# A nanobody against a periplasmic heavy metal sensor

The starting design is a 113-residue nanobody that lays its three CDR loops and part of its framework across a largely helical surface. Its target is a periplasmic heavy metal sensor from a Saprospiraceae bacterium.

Target sequence: MLARIIFCMTMGVAFISTWAQDTKDPGDPLQEYLLPPEFIIEHQKAIDLSDGQKESIREVVKTAQSTFYDLQWYLKEQMDQFTSLLAAESVDEVKALQQLDKVLGIETKIKKAQMTLMIRVKNTLTPAQQKKLKEIRAGS

Starting nanobody: QVQLVESGGGLVQPGRSLRLSCAASGYTFSFFLTAWYRQAPGKQRELVASILLDGGALYADSVKGRFTISRDNGKNTVYLQMNSLKPEDTAVYYCNVNFGFYWGQGTQVTVSS

Predicted starting complex, target first:
């Protein structure tokens, strides 16, 4: 269990993309309720996005990109330090667990940033637009 | 349907170059962060390079000065130019849109003397 948790966490956001490819349109429970911004932008004409909505979505995506970019590189740095501690022939348990806490904290921030992005983009849409997107996804 | 397709891998001798391509359909790279990752056998997938919407790029220390990430929005394609390749660069290389939920199948790069 711990080894699987550490493996998933060290993959960061990578397992989300691998998961989608490996399972071919998997039934991710969260994707039933939240749509990726890429999907919304792809279908912007079909749902008749207003200019105000487009601008709002662009700002939310831009903010999320900056946050995610910084966190992802920070995660790599802290993960490299963590694996270095574990590679020792005799592992310093206190230092290794402290470093694990840093890694887990960054992964939590990344997941929350991804969630915040999807929530904010959804909240820019009307109920009719959201319904239309769900219909498009179901028909594709 | 959103798809990412990597290409340009192969078997090369140390010191040679390869250029990887990541072609996307279903969305435009100009709106989203794009990154290259690699995974060597038995190792964790690691971030290699990323490029922001405004063109800013960052690199892992192990590839700085040798690799260059770039984007052609007209072709909806992101590239990784890999120069001065070393055996430790041997891996499957993946592109990812960080807020997209798709990864490609990857392209194998093997650097062997």
């Amino acid at each position: 269990m711990l080894a699987r948790i550490i493996f998933c966490m060290t993959m960061g956001v990578a397992f989300i993309s691998t998961w989608a490819q490996d399972t071919k349109d998997p039934g991710d429970p969260l994707q039933e309720y939240l749509l990726p911004p890429e999907f919304i932008i792809e279908h912007q004409k079909a749902i008749d996005l207003s200019d105000g909505q487009k601008e709002s979505i662009r700002e939310v995506v831009k903010t999320a990109q900056s946050t995610f970019y910084d966190l992802q590189w920070y995660l790599k740095e802290q993960m490299d330090q963590f694996t270095s501690l574990l590679a020792a022939e005799s592992v310093d348990e206190v230092k290794a667990l402290q470093q694990l806490d840093k890694v887990l904290g960054i992964e939590t921030k990344i997941k929350k940033a991804q969630m915040t992005l999807m929530i904010r983009v959804k909240n820019t849409l009307t109920p009719a637009q959201q319904k239309k997107l769900k219909e498009i996804r179901a028909g594709s | 349907q959103v798809q990412l397709v990597e290409s340009g891998g192969g078997l090369v001798q140390p010191g040679r170059s390869l250029r990887l391509s990541c072609a996307a359909s279903g969305y435009t790279f100009s709106f989203f962060l794009t990154a290259w990752y690699r995974q060597a056998p038995g190792k964790q997938r690691e971030l290699v390079a990323s490029i922001l919407l405004d063109g800013g790029a960052l690199y892992a220390d192990s590839v700085k000065g040798r690799f260059t990430i770039s984007r052609d929005n007209g072709k909806n394609t992101v590239y990784l130019q890999m120069n001065s390749l070393k055996p430790e660069d041997t891996a499957v290389y993946y592109c990812n849109v960080n807020f997209g939920f798709y990864w490609g199948q990857g392209t194998q790069v093997t650097v062997s003397s």

Numbering runs sequentially along each chain, without an antibody scheme. The binder's CDR1 reaches from the target's P37 to Y69, CDR2 covers the target's Y69 and W73, and CDR3 touches its F68, L117 and M118. All structures and binding outcomes here are computed, and none has been measured.

Each variant makes one or two substitutions in the current lead, the best design so far, and is compared with it.

## The CDR loops on the helical face

What happens with S50G and G56Y in CDR2? The variant is disfavored by the calculation. The binder's S50 had rested on the target's Y69 and W73, hydrogen bonding to the latter, while G56 only grazed Y69. Glycine removes the serine's hydroxyl, which may matter, but the variant has no reliable pose in which to separate the two effects.

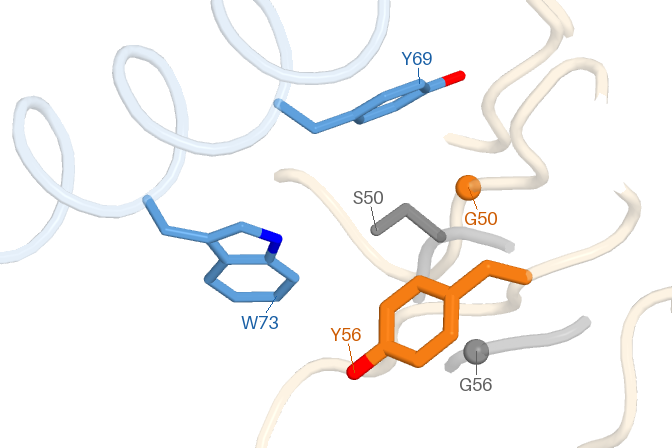
S50G and G56Y near the target's Y69 and W73, with old side chains gray, new ones orange and target residues blue. Here and below, any dashes link polar atoms that lie close in one sampled model; only those that persist from model to model count as bonds in the text.

How do L33F in CDR1 and L52V in CDR2 fare? They are inferior by the score. Originally the binder's L33 lies against the target's Q65, F68 and Y69, and L52 against Y69. One side chain grows and the other shrinks, but the predicted placement is too uncertain to blame either.

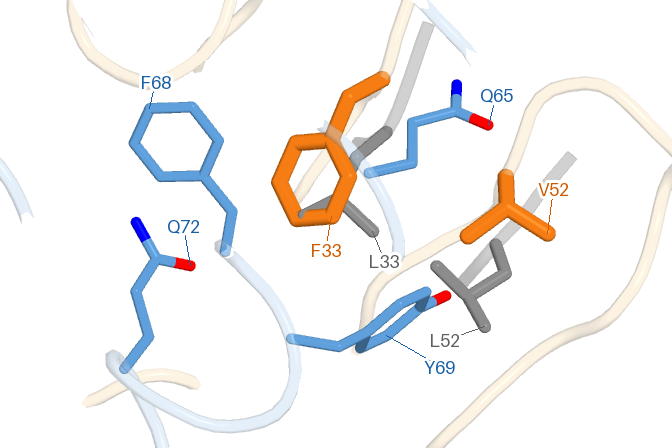
L33F and L52V with the target's Q65, F68, Y69 and Q72.

What does F101I do in CDR3? The calculation disfavors it. The phenylalanine had contacted the target's I16 and M118. Isoleucine is also hydrophobic but may lack the ring's reach, a tentative explanation because the new complex cannot be modelled with confidence.

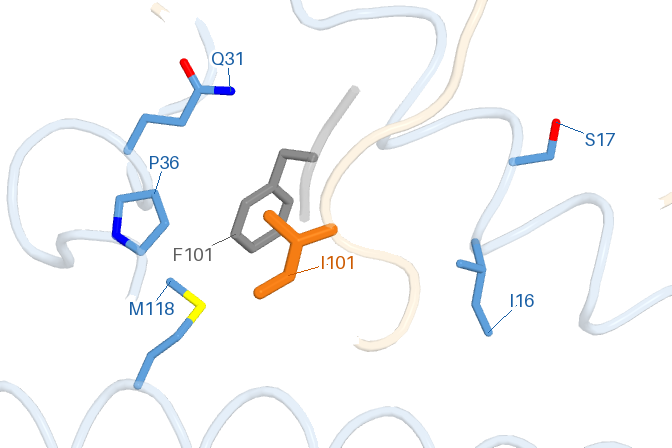
F101I with the target's I16, S17, Q31, P36 and M118.

What about L33W together with F101Y? The score is about level. Tryptophan replaces the leucine beside the target's Q65, F68 and Y69, and tyrosine adds a hydroxyl to the ring that met its I16 and M118. With no dependable pose, their new contacts are unknown. The starting design remains the current lead.

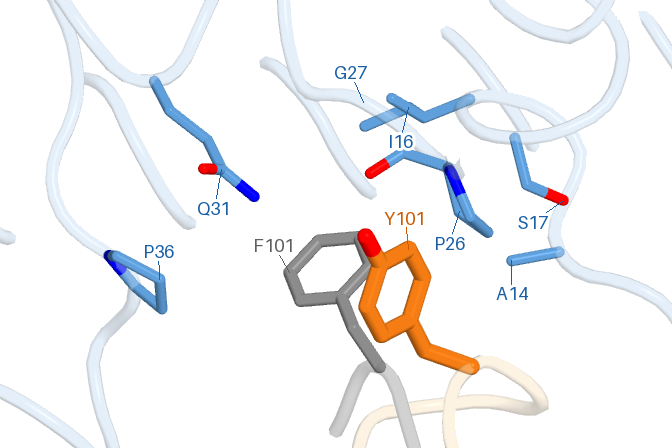
F101Y with the target's I16, S17, Q31 and nearby residues.

## CDR2 and neighboring CDR1

How does CDR2 take L53Y and L58R? The calculation strongly favors the pair, and it becomes the current lead. Where the binder's L53 hardly reached the target's Q65, tyrosine lies against its K62 and hydrogen bonds to its S66. The binder's new R58 keeps leucine's contacts with the target's Y69 and W73 and adds a salt bridge to E77.

Both side chains combine a packing surface with a polar tip, which plausibly suits this mix of aromatic and polar target residues. Their separate contributions are unknown.

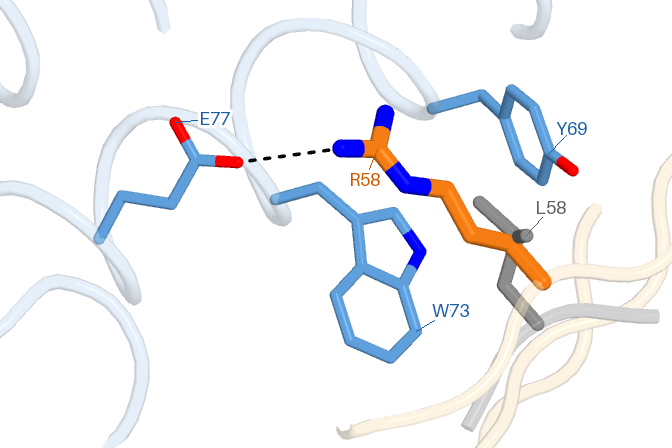
L58R with the target's Y69, W73 and E77.

What follows from L33G in CDR1? It is superior by the score and is carried forward. The leucine's packing on the target's Q65, F68 and Y69 disappears, but the backbone keeps its hydrogen bond to Q65 and gains one to Y69. The binder's T34 also forms a backbone bond to Y69. Glycine probably lets the loop settle closer to the helix, outweighing the lost packing.

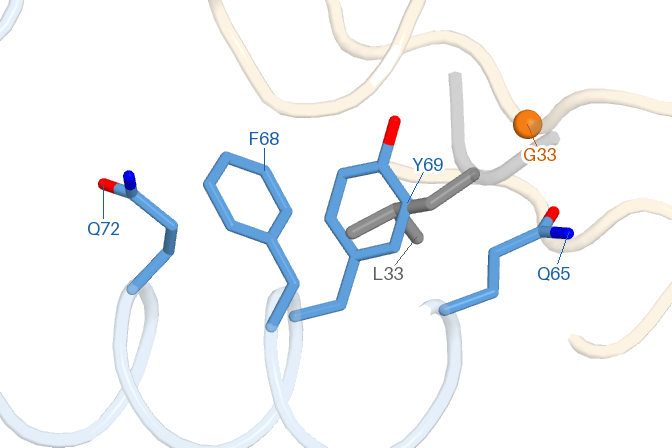
L33G with the target's Q65, F68, Y69 and Q72.

Does Y59M in CDR2 make a difference? The calculation shows essentially no preference, so the current lead stays. Both residues merely brush the target's W73. Next door, the binder's R58 trades a salt bridge with the target's D70 for one with E77, suggesting that it has no fixed partner.

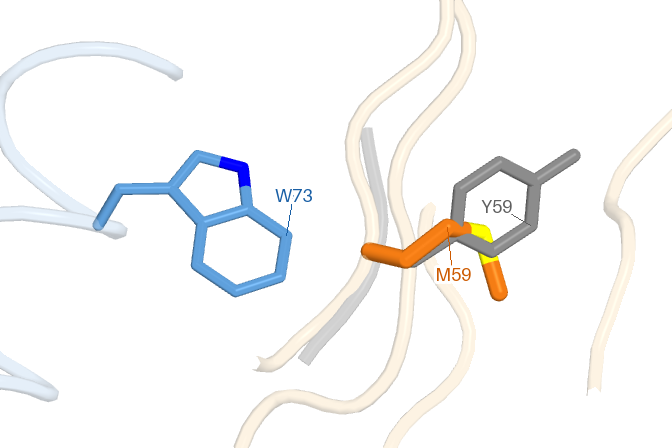
Y59M beside the target's W73.

## CDR3 and CDR1 between the helices

What is the effect of F99L in CDR3? It is far inferior by the score. The binder's F99 touches the target's V61, A64, Q65, F68 and L117, and its backbone hydrogen bonds to Q114. Leucine retains only Q65, F68 and L117. This mostly hydrophobic site seems to need the breadth of a ring to fill it.

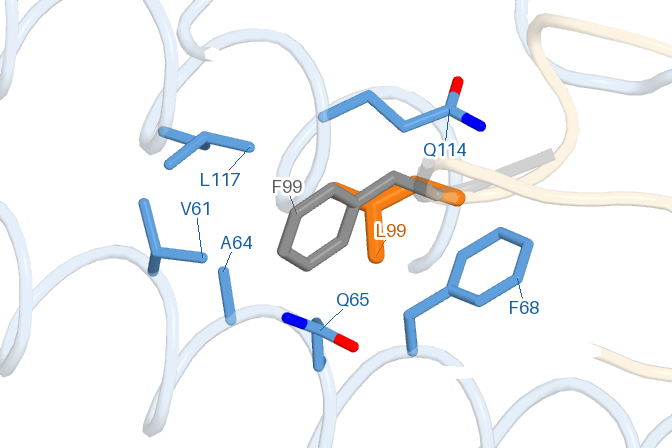
F99L among the target's V61, A64, Q65, F68, Q114 and L117.

And F31L in CDR1, combined with Y59M? The calculation favors this variant, and both substitutions enter the current lead. The binder's L31 preserves phenylalanine's packing on the target's I41 and R58 and its backbone bond to Q65, while adding the target's K62. M59 still just skims the target's W73. Since Y59M alone was neutral, the gain probably comes from leucine, which may fit better against the long lysine and arginine side chains.

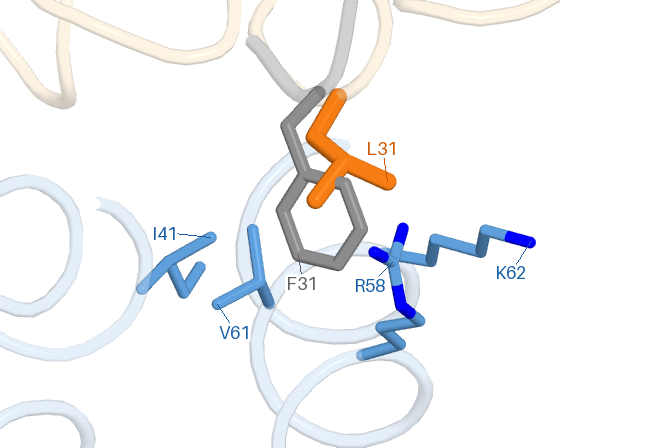
F31L with the target's I41, R58, V61 and K62.

Where do T34R in CDR1 and S50V in CDR2 lead? They are heavily disfavored by the calculation. The binder's T34 had a backbone bond to the target's Y69, whereas arginine finds no stable contact. Valine still touches the target's Y69 and W73 but cannot make serine's hydrogen bond. The pose moves and the binder's G33 also loses its bond to Y69, so disruption of these short polar links is a likely cause.

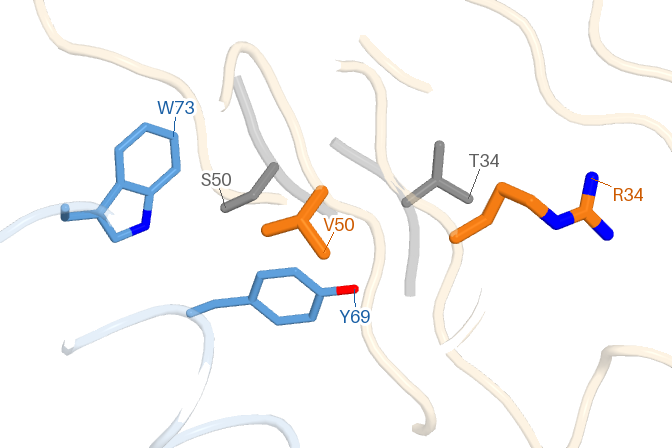
S50V and T34R near the target's Y69 and W73.

How does F99L fare alongside Y102W in CDR3? The pair is inferior by the score. Leucine again misses the target's V61, though it now holds A64 and the backbone bond to Q114. Tryptophan maintains tyrosine's packing and hydrogen bond with the target's E38 and adds T23. Meanwhile, the binder's Y53 lets go of the target's Q65. The loss is milder than for F99L alone, but the current lead has changed since then, so tryptophan cannot be credited.

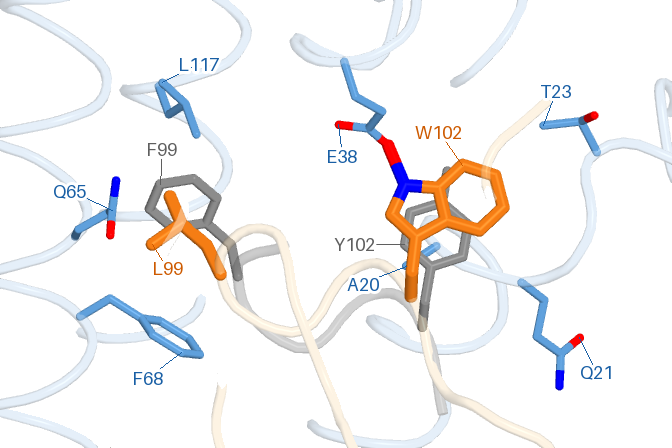
F99L and Y102W with target residues including T23, E38, Q65, F68 and L117.

What comes of T28L and A35M in CDR1? The calculation disfavors them by a wide margin. Both original residues had little contact with the target. Leucine now meets the target's I41, and methionine its F68, Y69 and Q72. However, the binder shifts, separating its Y27 from the target's E38 and its S50 from the target's Y69. The added bulk may displace an already good fit.

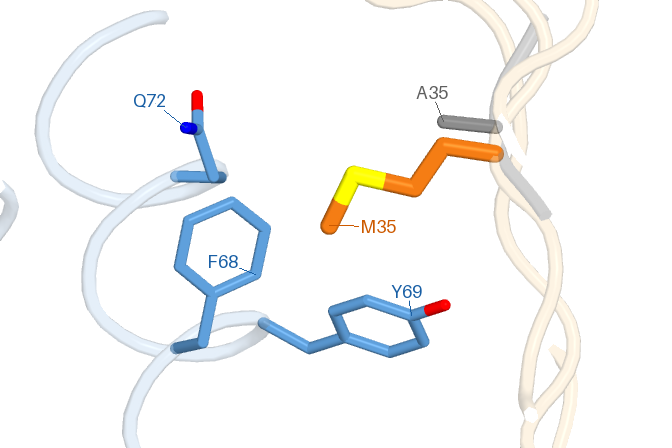
A35M with the target's F68, Y69 and Q72.

What if CDR3 carries F99Y and G100D? This variant is inferior by the score. The ring at binder position 99 leaves the site around the target's V61, A64 and L117 for Q72 and I110. Aspartate, replacing a glycine with little contact, forms a salt bridge to the target's K111 and a hydrogen bond to Q114. In the altered pose, the binder's L31 and Y53 lose their backbone bonds to the target's Q65. The new polar contacts apparently fail to repay those losses.

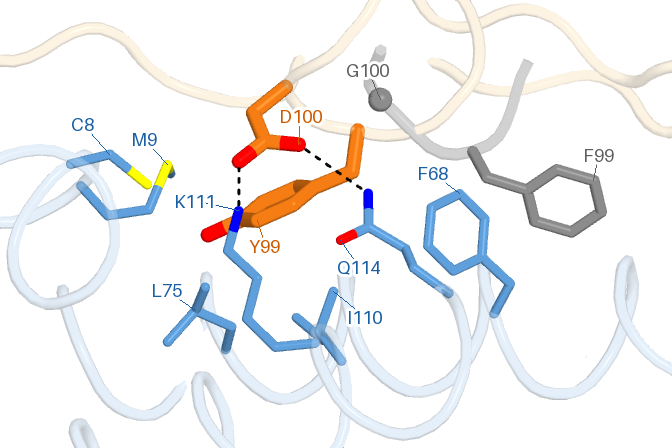
F99Y and G100D near the target's F68, I110, K111 and Q114, with the old binder laid onto the new pose.

## From the target's P37 to its W73

How are R58Y in CDR2 and N96H in CDR3 received? The score puts them far below the current lead. Tyrosine contacts the target's W73 as arginine did, and histidine, like asparagine, scarcely touches the target's Y69. The binder moves and its Y53 loses hold of the target's Q65, but the contacts do not reveal which substitution is responsible.

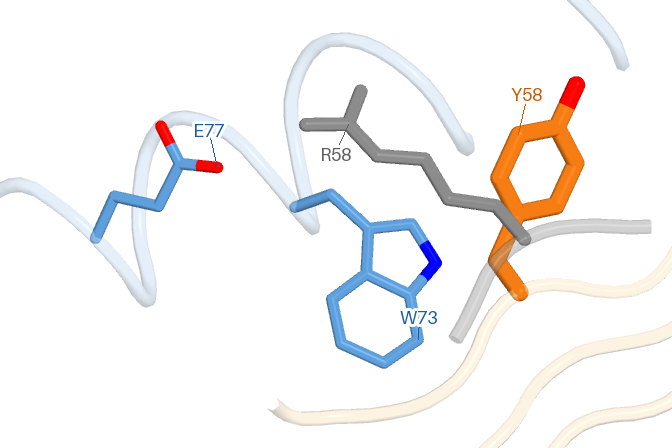
R58Y with the target's W73 and E77.

What does F32R do in CDR1? It is strongly disfavored by the calculation. The binder's F32 nestles among the target's P37, E38, I41 and V61, whereas arginine makes only glancing contact with E38, V61 and Q65. No salt bridge forms despite the nearby glutamate. The patch appears to need a hydrophobic partner more than an opposite charge.

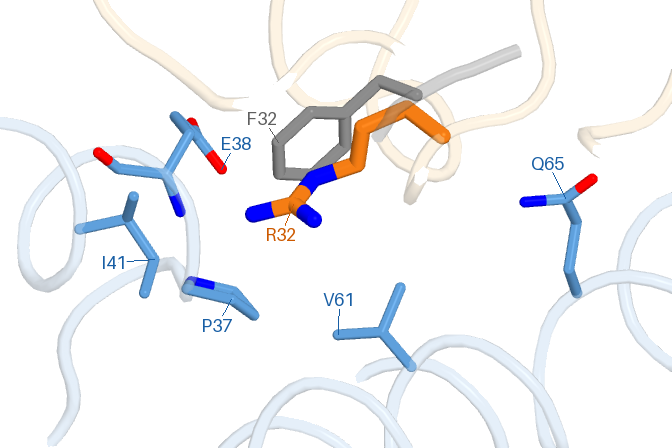
F32R with the target's P37, E38, I41, V61 and Q65.

What about R58K in CDR2? It roughly ties with the current lead by the score and is not adopted. Lysine keeps the packing on the target's W73 and adds a salt bridge to D70. Either long, positive side chain seems to serve, and the bridge brings no evident gain, perhaps because water competes for it.

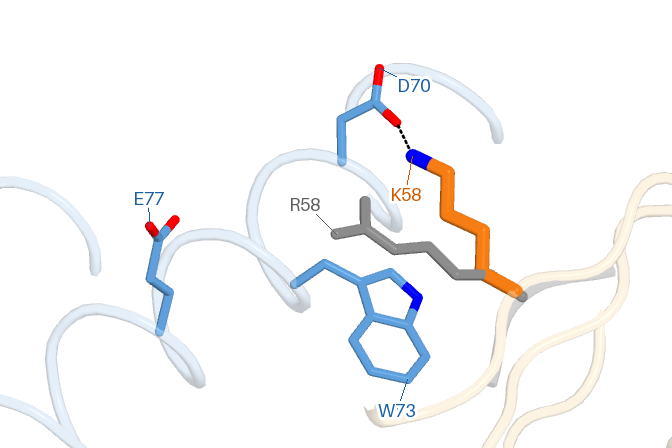
R58K with the target's D70, W73 and E77.

How does S50A in CDR2 compare? The calculation disfavors it. Alanine still touches the target's Y69 and W73, but the hydrogen bond to W73 is gone and the pose shifts. Only a hydroxyl has been removed, so that group probably helps position the binder. The glycine and valine variants lacked it too.

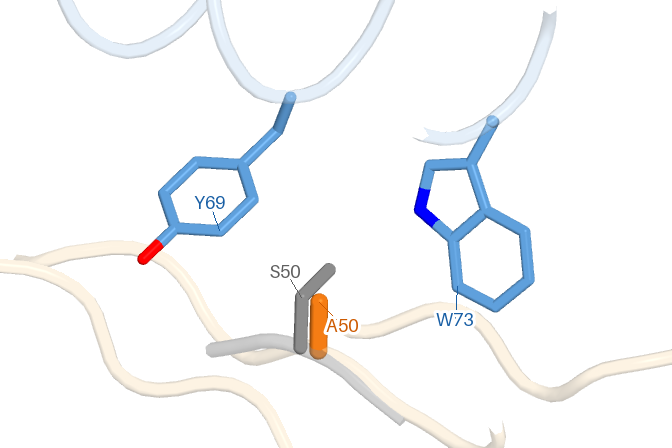
S50A with the target's Y69 and W73.

What results from G33F in CDR1 with F99N in CDR3? The variant is much inferior by the score. The new phenylalanine packs on the target's F68 and Y69, but the binder's residues 33 and 34 lose their backbone bonds to Y69 as the pose changes. Asparagine keeps F68 and the Q114 bond on the target and gains a hydrogen bond to Q72, while giving up V61, A64, Q65 and L117. Either set of losses could explain the drop.

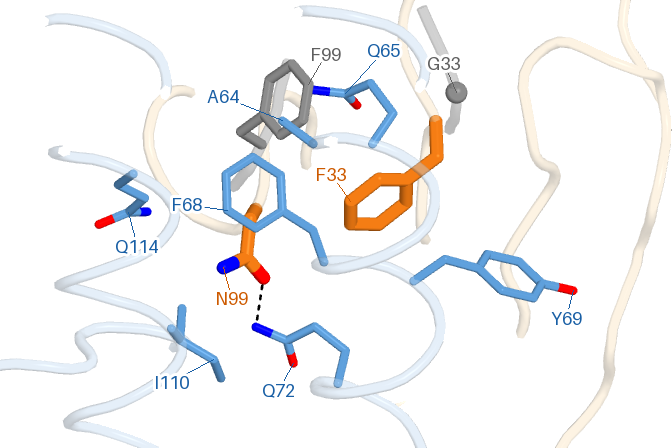
F99N and G33F with target residues including Q65, F68, Y69, Q72 and Q114.

## What this target wants from a binder

The best design carries F31L, L33G, L53Y, L58R and Y59M. It is far superior to the start by the score, and its interface is predicted with confidence.

Final nanobody: QVQLVESGGGLVQPGRSLRLSCAASGYTFSLFGTAWYRQAPGKQRELVASILYDGGARMADSVKGRFTISRDNGKNTVYLQMNSLKPEDTAVYYCNVNFGFYWGQGTQVTVSS

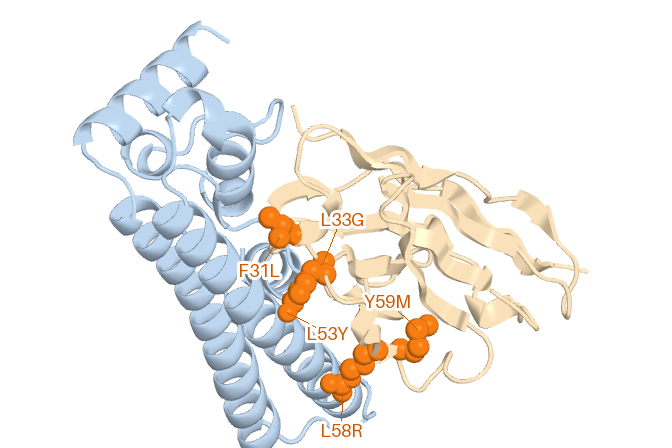
The whole final complex, with the target pale blue, the binder pale orange and side chains that differ from the start as orange spheres.

The predictions favor phenylalanine at two hydrophobic sites: the binder's F32 against the target's P37, I41 and V61, and its F99 against the target's V61, A64, F68 and L117. An aromatic ring also looks preferable at binder position 101, though that evidence comes from uncertain poses.

Along the target's Q65 to W73, they favor a close fit held by hydrogen bonds. The binder's L31, G33, T34 and Y53 supply backbone bonds, and S50 supplies a small hydroxyl-bearing side chain. Leucine at binder position 31 and tyrosine at 53 both meet the target's K62. Arginine or lysine suits binder position 58, while 59 accepts tyrosine or methionine.

The calculations argue against putting a charge at binder position 32, shrinking the ring at 99 or removing the hydroxyl at 50. They also discourage added bulk or new polar contacts that come at the cost of the established pose.